Researcher: A phenylalanine on one of the target's helices, with arginines nearby, marks this site. The target is a lysozyme inhibitor LprI-like N-terminal domain-containing protein from Hydrogenophaga.

Its sequence is: MRRLAALLCLSLVVTASAAQAPDDLPKDCAKAETQRQLTACAYRDFEHAQAAYAAVFRDLAAGLDTARRTLLRTAQKDWLEYRTSTCEFEASAVRGGSAEPMVRLQCQTRVTRERTNELRRQLNCPEGDLSCLRPVRP

The starting minibinder, of 65 residues, is: MKKMTYKERYEKAKKQGYEAVDELKEALGENGTEEDKDFVADLKFFLDLKFGDPYEAYIDFVKSN

In silico complex, binder last:
């Protein structure tokens, strides 16, 4: 009961935010010219990557028992901290420049896409791969 | 009333999301089932994913430029 109400509230919040475009977003990001436009486009690309990640995480978690979901959540919490730290390191190459936020977002997008692919492999494991964490049979 | 800016709408959504999670945690208390606690933890993680560091970095950039 509480899960359904919370899912509805969270879904509305996430959906509304995803439907909103950042300020300075150009019509066509291939034609972005200013640093503000380029950074807005990088943020949009990150939002798309994050949505794809969230979908895969949700699908994977839905097939796991509570113990396995706890392990997955712990790994992904650590991964989120890794994404922050590794992209802070990469963006330090342009520290102090106007492109720093864009470079950071591009790094976060790449790392997020890489993790999404790793999780997707768990969902779509080849037959016979014993390392798969697909749903435990009851 | 004046329409909310993109930043104001985003901040409102963030606030509402975290308040909802906090309300669920309070309703569960320490005696909630492991399934309920697990579900609330997933919601918290999705909020941290959505409204975490990348959002803050972008908003700081917009304020500064």
């Amino acid at each position: 009961m509480r899960r359904l109400a919370a899912l509805l509230c969270l879904s509305l919040v996430v959906t509304a935010s995803a439907a909103q475009a950042p300020d300075d977003l150009p019509k066509d990001c291939a034609k972005a010219e200013t640093q503000r436009q380029l950074t807005a486009c990088a943020y949009r690309d990150f939002e798309h990557a994050q949505a794809a990640y969230a979908a895969v995480f949700r699908d994977l978690a839905a097939g796991l028992d509570t113990a396995r979901r706890t392990l997955l959540r712990t790994a992904q919490k650590d991964w989120l901290e890794y994404r922050t730290s590794t992209c802070e390191f990469e963006a330090s190459a342009v520290r102090g420049g106007s492109a720093e936020p864009m470079v950071r977002l591009q790094c976060q997008t790449r790392v997020t896409r890489e993790r999404t692919n790793e999780l997707r492999r768990q969902l779509n494991c080849p037959e016979g791969d014993l390392s798969c964490l697909r749903p435990v049979r009851p | 009333m004046k329409k909310m800016t993109y930043k104001e709408r985003y901040e409102k959504a963030k606030k509402q999301g975290y308040e909802a999670v906090d309300e669920l945690k309070e309703a569960l208390g320490e005696n909630g089932t492991e399934e309920d606690k697990d579900f609330v933890a997933d919601l918290k993680f999705f909020l941290d994913l959505k409204f975490g560091d990348p959002y803050e970095a972008y908003i700081d950039f917009v304020k500064s430029n």

Modeller: That phenylalanine is target F57, which lies against the binder's second helix. The third helix covers the area around target T39 and Y43, and the first touches target Q20. All structures and binding outcomes here are computed, not measured. Each trial edits the baseline, the best design so far, and only improvements are carried forward.

Researcher: Binder L24 and L28, in the first helix, have no steady target contact. Would L24I with L28V hurt how the binder sticks?

Modeller: No, the predictions show no real effect. I24 reaches target A6, while V28 finds no partner. Both side chains stay hydrophobic, which probably leaves the helix much as it is.

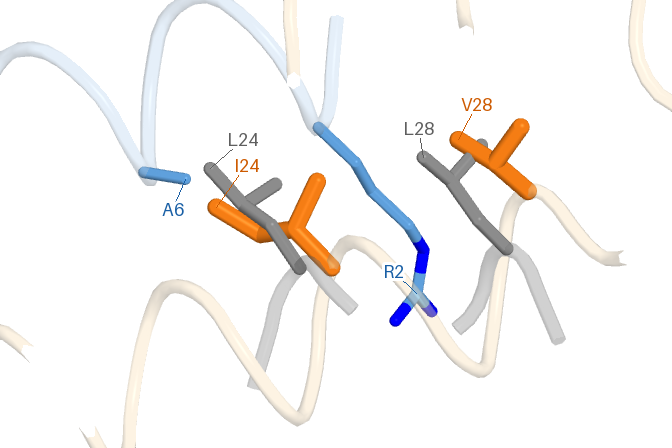
L24I and L28V near target R2 and A6, with old side chains gray, new ones orange and target residues blue. Here and below, any dashes link polar atoms that lie close in one sampled model; the discussion ignores those that don't recur across predictions.

Researcher: Binder A13, in the first helix, has no steady contact, while D42, in the second, forms a salt bridge with target R73. Does A13Y with D42K weaken binding?

Modeller: Yes, it is predicted to, and no reliable binding position emerges. Lysine may be repelled by target R73, though the bulky tyrosine could also contribute.

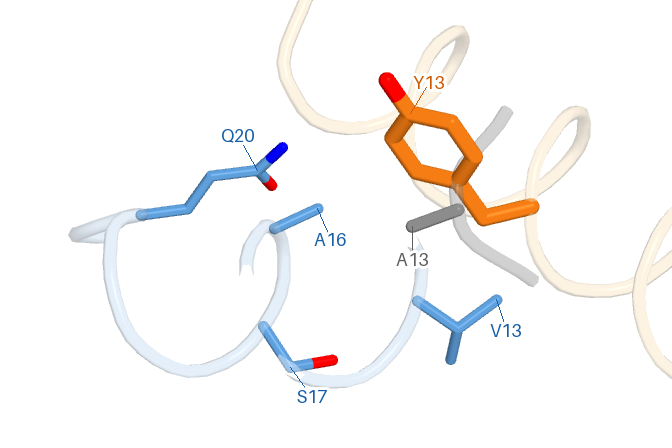
A13Y beside target V13, A16, S17 and Q20.

Researcher: At those same positions, is the binder weaker or stronger with A13L and D42Y?

Modeller: Neither, as modelled. L13 rests on target V13, A16 and S17, and Y42 trades the salt bridge for packing against target F57 and R58. The added packing may offset the lost charge pair.

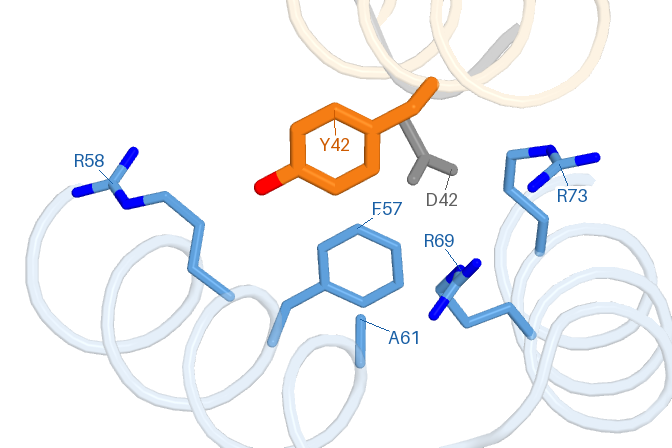
D42Y among target F57, R58, A61, R69 and R73.

Researcher: Binder Y55, in the third helix, leans on target Y43, and L28 has no partner. How does L28T with Y55R fare against the baseline?

Modeller: About equally, in prediction. T28 stays out of contact. R55 keeps target Y43, adds target F46 and pairs with target E47. An exposed salt bridge may barely repay the cost of shedding water.

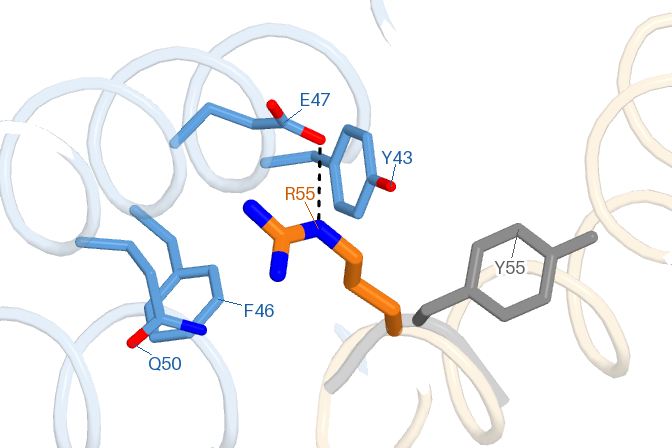
Y55R with target Y43, F46, E47 and Q50.

Researcher: Binder Y6, in the first helix, touches target Q20, and D36, in the second, pairs with target R2. With Y6F and D36Q, does the binder hold on any differently?

Modeller: Not really; the computed hold is about the same. F6 lies against target A21, P22 and Y43, with a backbone hydrogen bond to target D23, while Q36 loses the salt bridge. These changes may cancel.

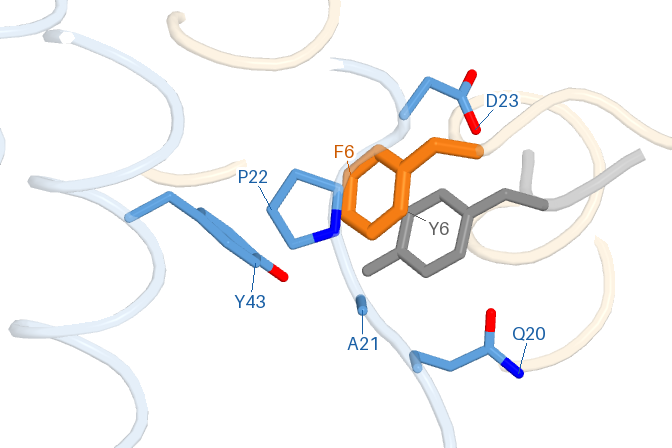
Y6F beside target Q20, A21, P22, D23 and Y43.

Researcher: Binder F46, in the second helix, sits on target A54, F57 and R58. Binder A57, in the third, grazes target R104. Would F46L with A57M make the binder better?

Modeller: Probably, yes, by a large predicted margin, so both edits enter the baseline. L46 keeps the same partners, and M57 extends across target P101, R104 and L105. Methionine plausibly fills space that alanine leaves empty, but leucine may also fit better, so neither gets sole credit.

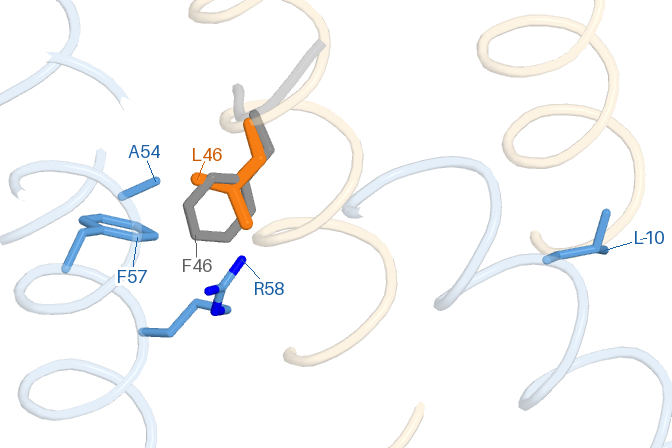
F46L with target L10, A54, F57 and R58.

Researcher: Binder D38, in the second helix, now hydrogen-bonds to target T66 and touches target R69. Binder D53, in the third, meets target T84, R104 and Q108. Would D38Y with D53H hurt binding?

Modeller: Yes, it's predicted to hurt badly. Y38 keeps only target R69, and H53 only target T84, losing a salt bridge and a hydrogen bond. Removing two negative charges probably suits this arginine-rich surface poorly.

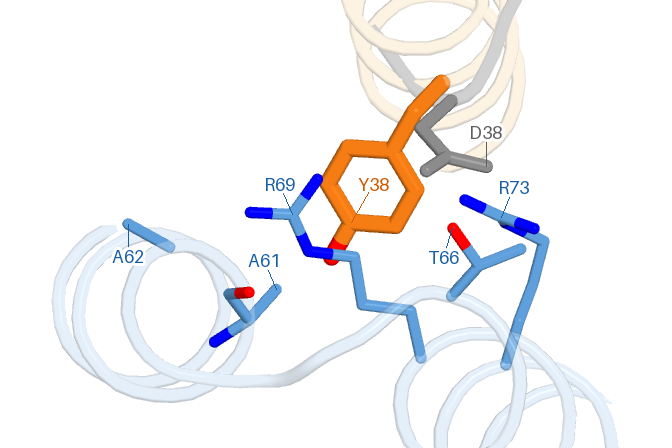
D38Y near target A61, A62, T66, R69 and R73.

Researcher: Binder E34 only brushes target T66, the hydrogen-bond partner of D38. Does E34L with D38E weaken binding?

Modeller: Yes, in the predictions it does. Both new side chains touch target T66, and E38 bonds to target T70 and R73 instead. Glutamate may be too long for the original hydrogen bond, but the contacts don't clearly explain the loss.

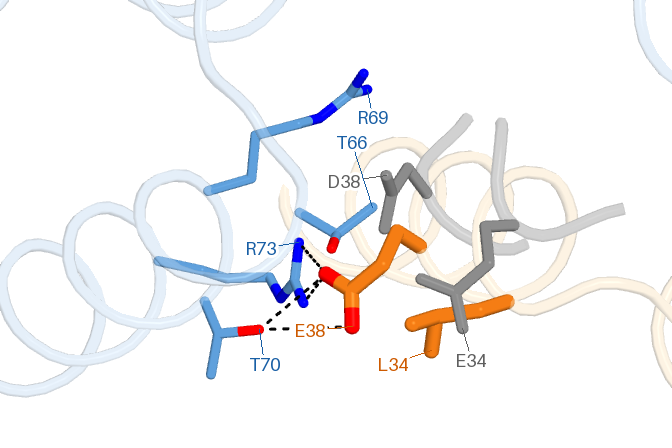
D38E and E34L with target T66, R69, T70 and R73.

Researcher: In the second helix, binder L43 has no steady contact, while L49 nestles among target Q50, Y53, A54 and L80. Weaker or stronger with L43Q and L49K?

Modeller: Much weaker, as computed, with no dependable placement on the target. Burying lysine's charge in that largely hydrophobic patch is a likely cause, though glutamine might also unsettle the binder's fold.

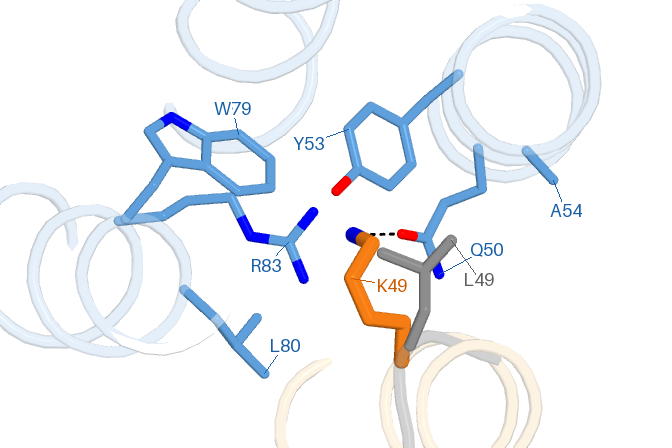
L49K among target Q50, Y53, A54, W79, L80 and R83.

Researcher: Binder D42 touches target F57 and pairs with target R69 and R73, and M57 covers target P101, R104 and L105. How does D42T with M57R fare?

Modeller: It is expected to fare about equally. T42 hydrogen-bonds to target R73, and R57 pairs with target E88 but sits near the like charge of target R104. Binder D38 takes over both arginine salt bridges, which may compensate.

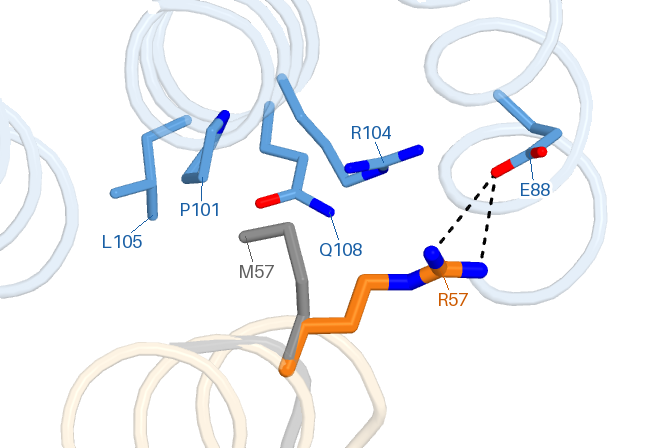
M57R with target E88, P101, R104, L105 and Q108.

Researcher: Binder F45, in the second helix, contacts target Y53, F57, Q76, K77 and L80. The terminal N65 has a backbone hydrogen bond with target R36. Do F45M and N65V change the hold?

Modeller: Yes, the modelled binder loses hold. M45 retains only target F57 and Q76, and V65 touches target R36 without the bond. Methionine probably cannot match the ring's broad surface.

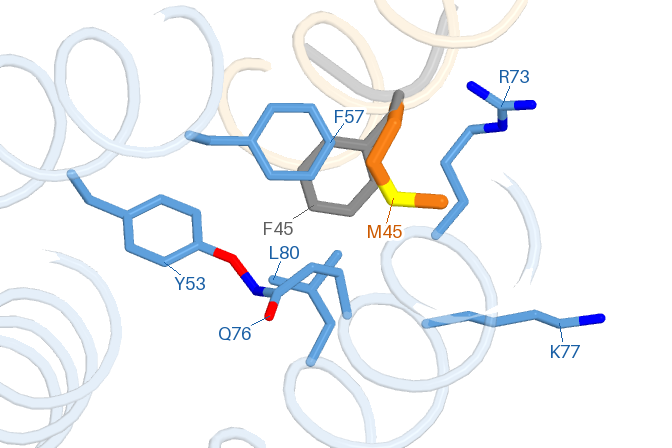
F45M among target Y53, F57, R73, Q76, K77 and L80.

Researcher: Binder F45 and L49 share target Y53 and L80. Would F45L with L49H make the binder better?

Modeller: Probably not; the prediction looks worse. L45 loses both shared partners, while H49 touches them and hydrogen-bonds to target Y53 and the backbone of target Q76. Polar bonds seem a poor substitute for hydrophobic coverage here.

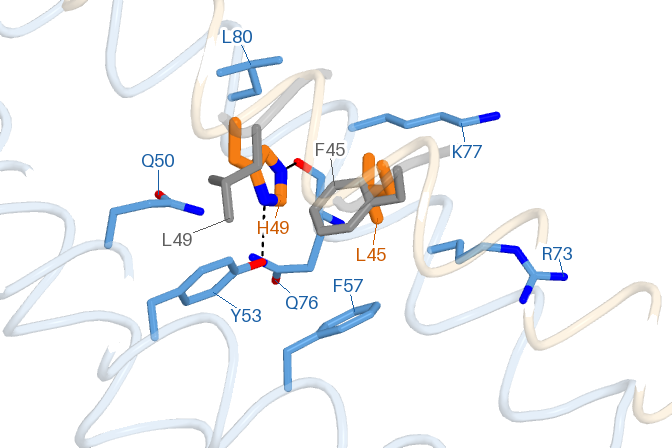
L49H and F45L with target Q50, Y53, F57, R73, Q76, K77 and L80.

Researcher: Binder R9, in the first helix, hydrogen-bonds to the backbone of target A21, and D42 pairs with target R69 and R73. Would R9T with D42Y hurt?

Modeller: Yes, it's predicted to hurt greatly. T9 bonds to target Q20 instead, and Y42 touches only target F57. D42Y is tolerated alongside A13L in the starting design, so the cost may come from R9T or depend on the surrounding residues.

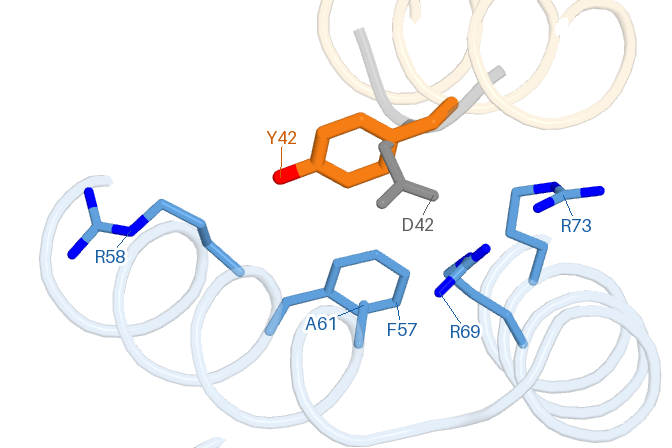
D42Y beside target F57, R58, A61, R69 and R73.

Researcher: Binder Y55 rests on target Y43, and N65 has its backbone bond with target R36. Does Y55A with N65Q weaken binding?

Modeller: No, it greatly strengthens predicted binding, and both edits join the baseline. A55 hardly reaches target Y43, binder Y6 loses contact with that residue, and Q65 lies against target R36. The contacts don't explain the gain; relief of crowding is one possibility.

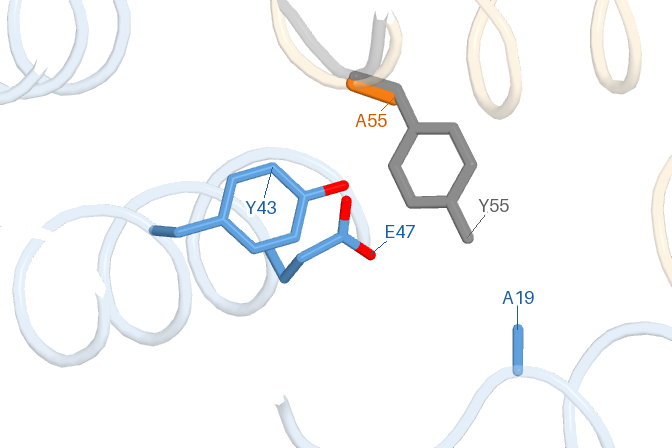
Y55A near target A19, Y43 and E47.

Researcher: In the third helix, binder P54 fits against target F46, R83 and Q108, and V62 skims target D24. Weaker or stronger with P54H and V62Q?

Modeller: Far weaker, in prediction. H54 hydrogen-bonds to target E47 and Q50, but binder D53 loses target T84 and R104. Q62 makes only glancing contacts. The larger histidine may push this end of the helix out of place.

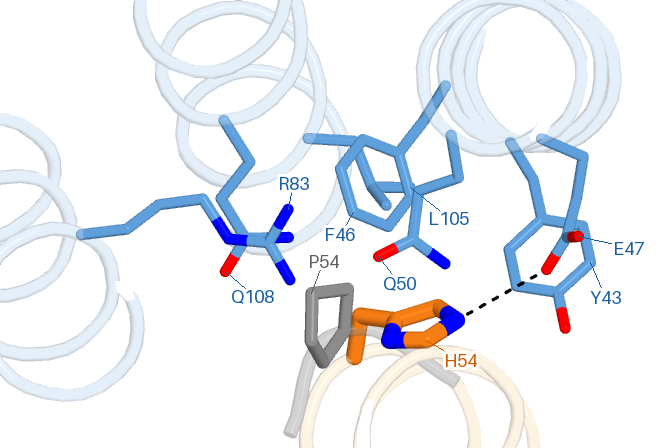
P54H among target Y43, F46, E47, Q50, R83, L105 and Q108.

Researcher: Binder V40, in the second helix, has no steady contact, and Q65 touches target R36. How does V40P with Q65L fare?

Modeller: Much worse, as computed, and no trustworthy complex forms. Proline lacks the backbone hydrogen needed in mid-helix, so it probably distorts this one, although Q65L is not tested separately.

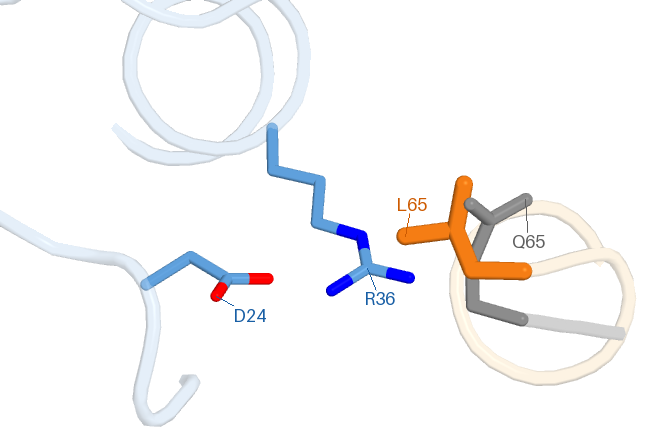
Q65L near target D24 and R36.

Researcher: In the third helix, binder Y58 covers target P22, T39, A40 and Y43, and F61 covers target R36, T39 and P101. With Y58F and F61M, does the binder hold on differently?

Modeller: Yes, it is expected to lose hold. F58 keeps its partners, M61 loses target R36, and binder Y6 and R9 lose hydrogen bonds to the target loop. Either the tyrosine hydroxyl or the ring at 61 could matter.

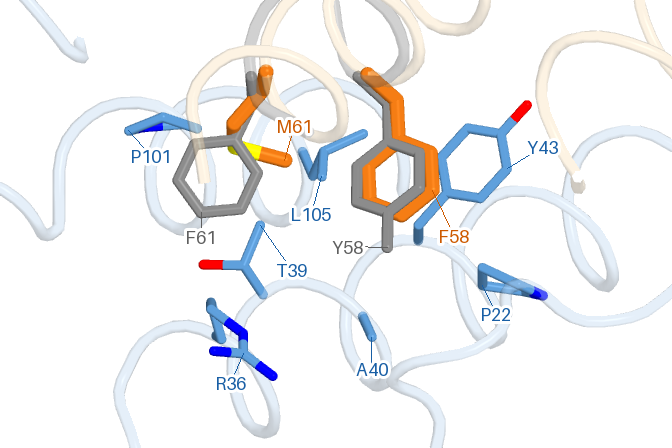
Y58F and F61M with target P22, R36, T39, A40, Y43, P101 and L105.

Researcher: Binder A13 lightly brushes target T15 and A19, and Y58 has the partners just named. Would A13I with Y58V make the binder better?

Modeller: Probably not; it looks far worse in prediction. The binder shifts, I13 has no steady contact, and V58 touches only target L105. Valine is probably too short to span the tyrosine's patch.

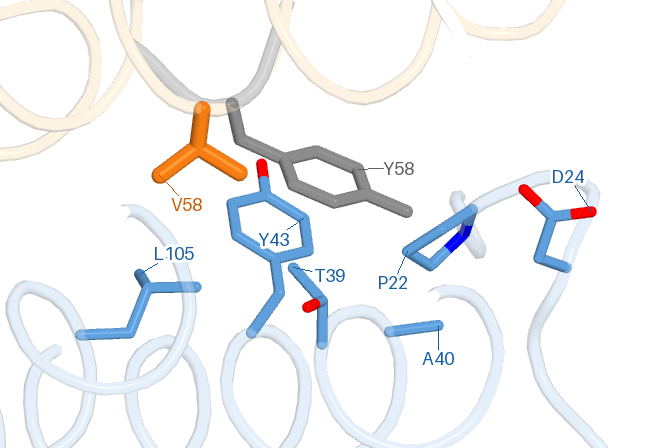
Y58V with target P22, D24, T39, A40, Y43 and L105.

Researcher: Which design comes out best overall?

Modeller: The one carrying F46L, Y55A, A57M and N65Q. It is predicted to bind far better than the start, with a confidently modelled interface.

Its sequence is: MKKMTYKERYEKAKKQGYEAVDELKEALGENGTEEDKDFVADLKFLLDLKFGDPAEMYIDFVKSQ

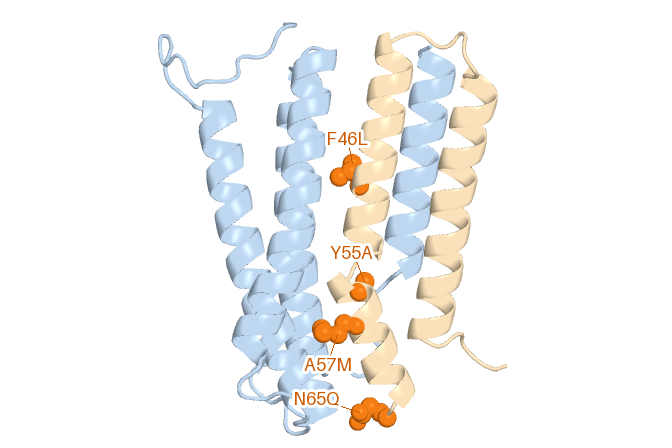
The final complex, with the target pale blue, the binder pale orange and side chains that differ from the start as orange spheres.

Researcher: What does this target want from a binder?

Modeller: The predictions favor hydrophobic faces on two helices. On the second, binder F45, L46 and L49 supply a ring and two leucines to the patch around target Y53 and F57. On the third, they favor compact P54, long M57 against target P101 and L105, and aromatic Y58 and F61 around target T39. Small A55 and terminal Q65 are favored together.

At the edges, they favor short acidic side chains at binder 38, 42 and 53, near target R69, R73 and R104, though position 42 sometimes accepts a neutral residue. Binder Y6 and R9 hold the target loop around A21 and D23.

Because the edits come in pairs, single-position preferences remain inferences. The predictions argue against lysine at binder 42, charged or polar residues at 49, replacing the rings at 45, 58 and 61, added bulk at 38 or 54, and proline within the second helix.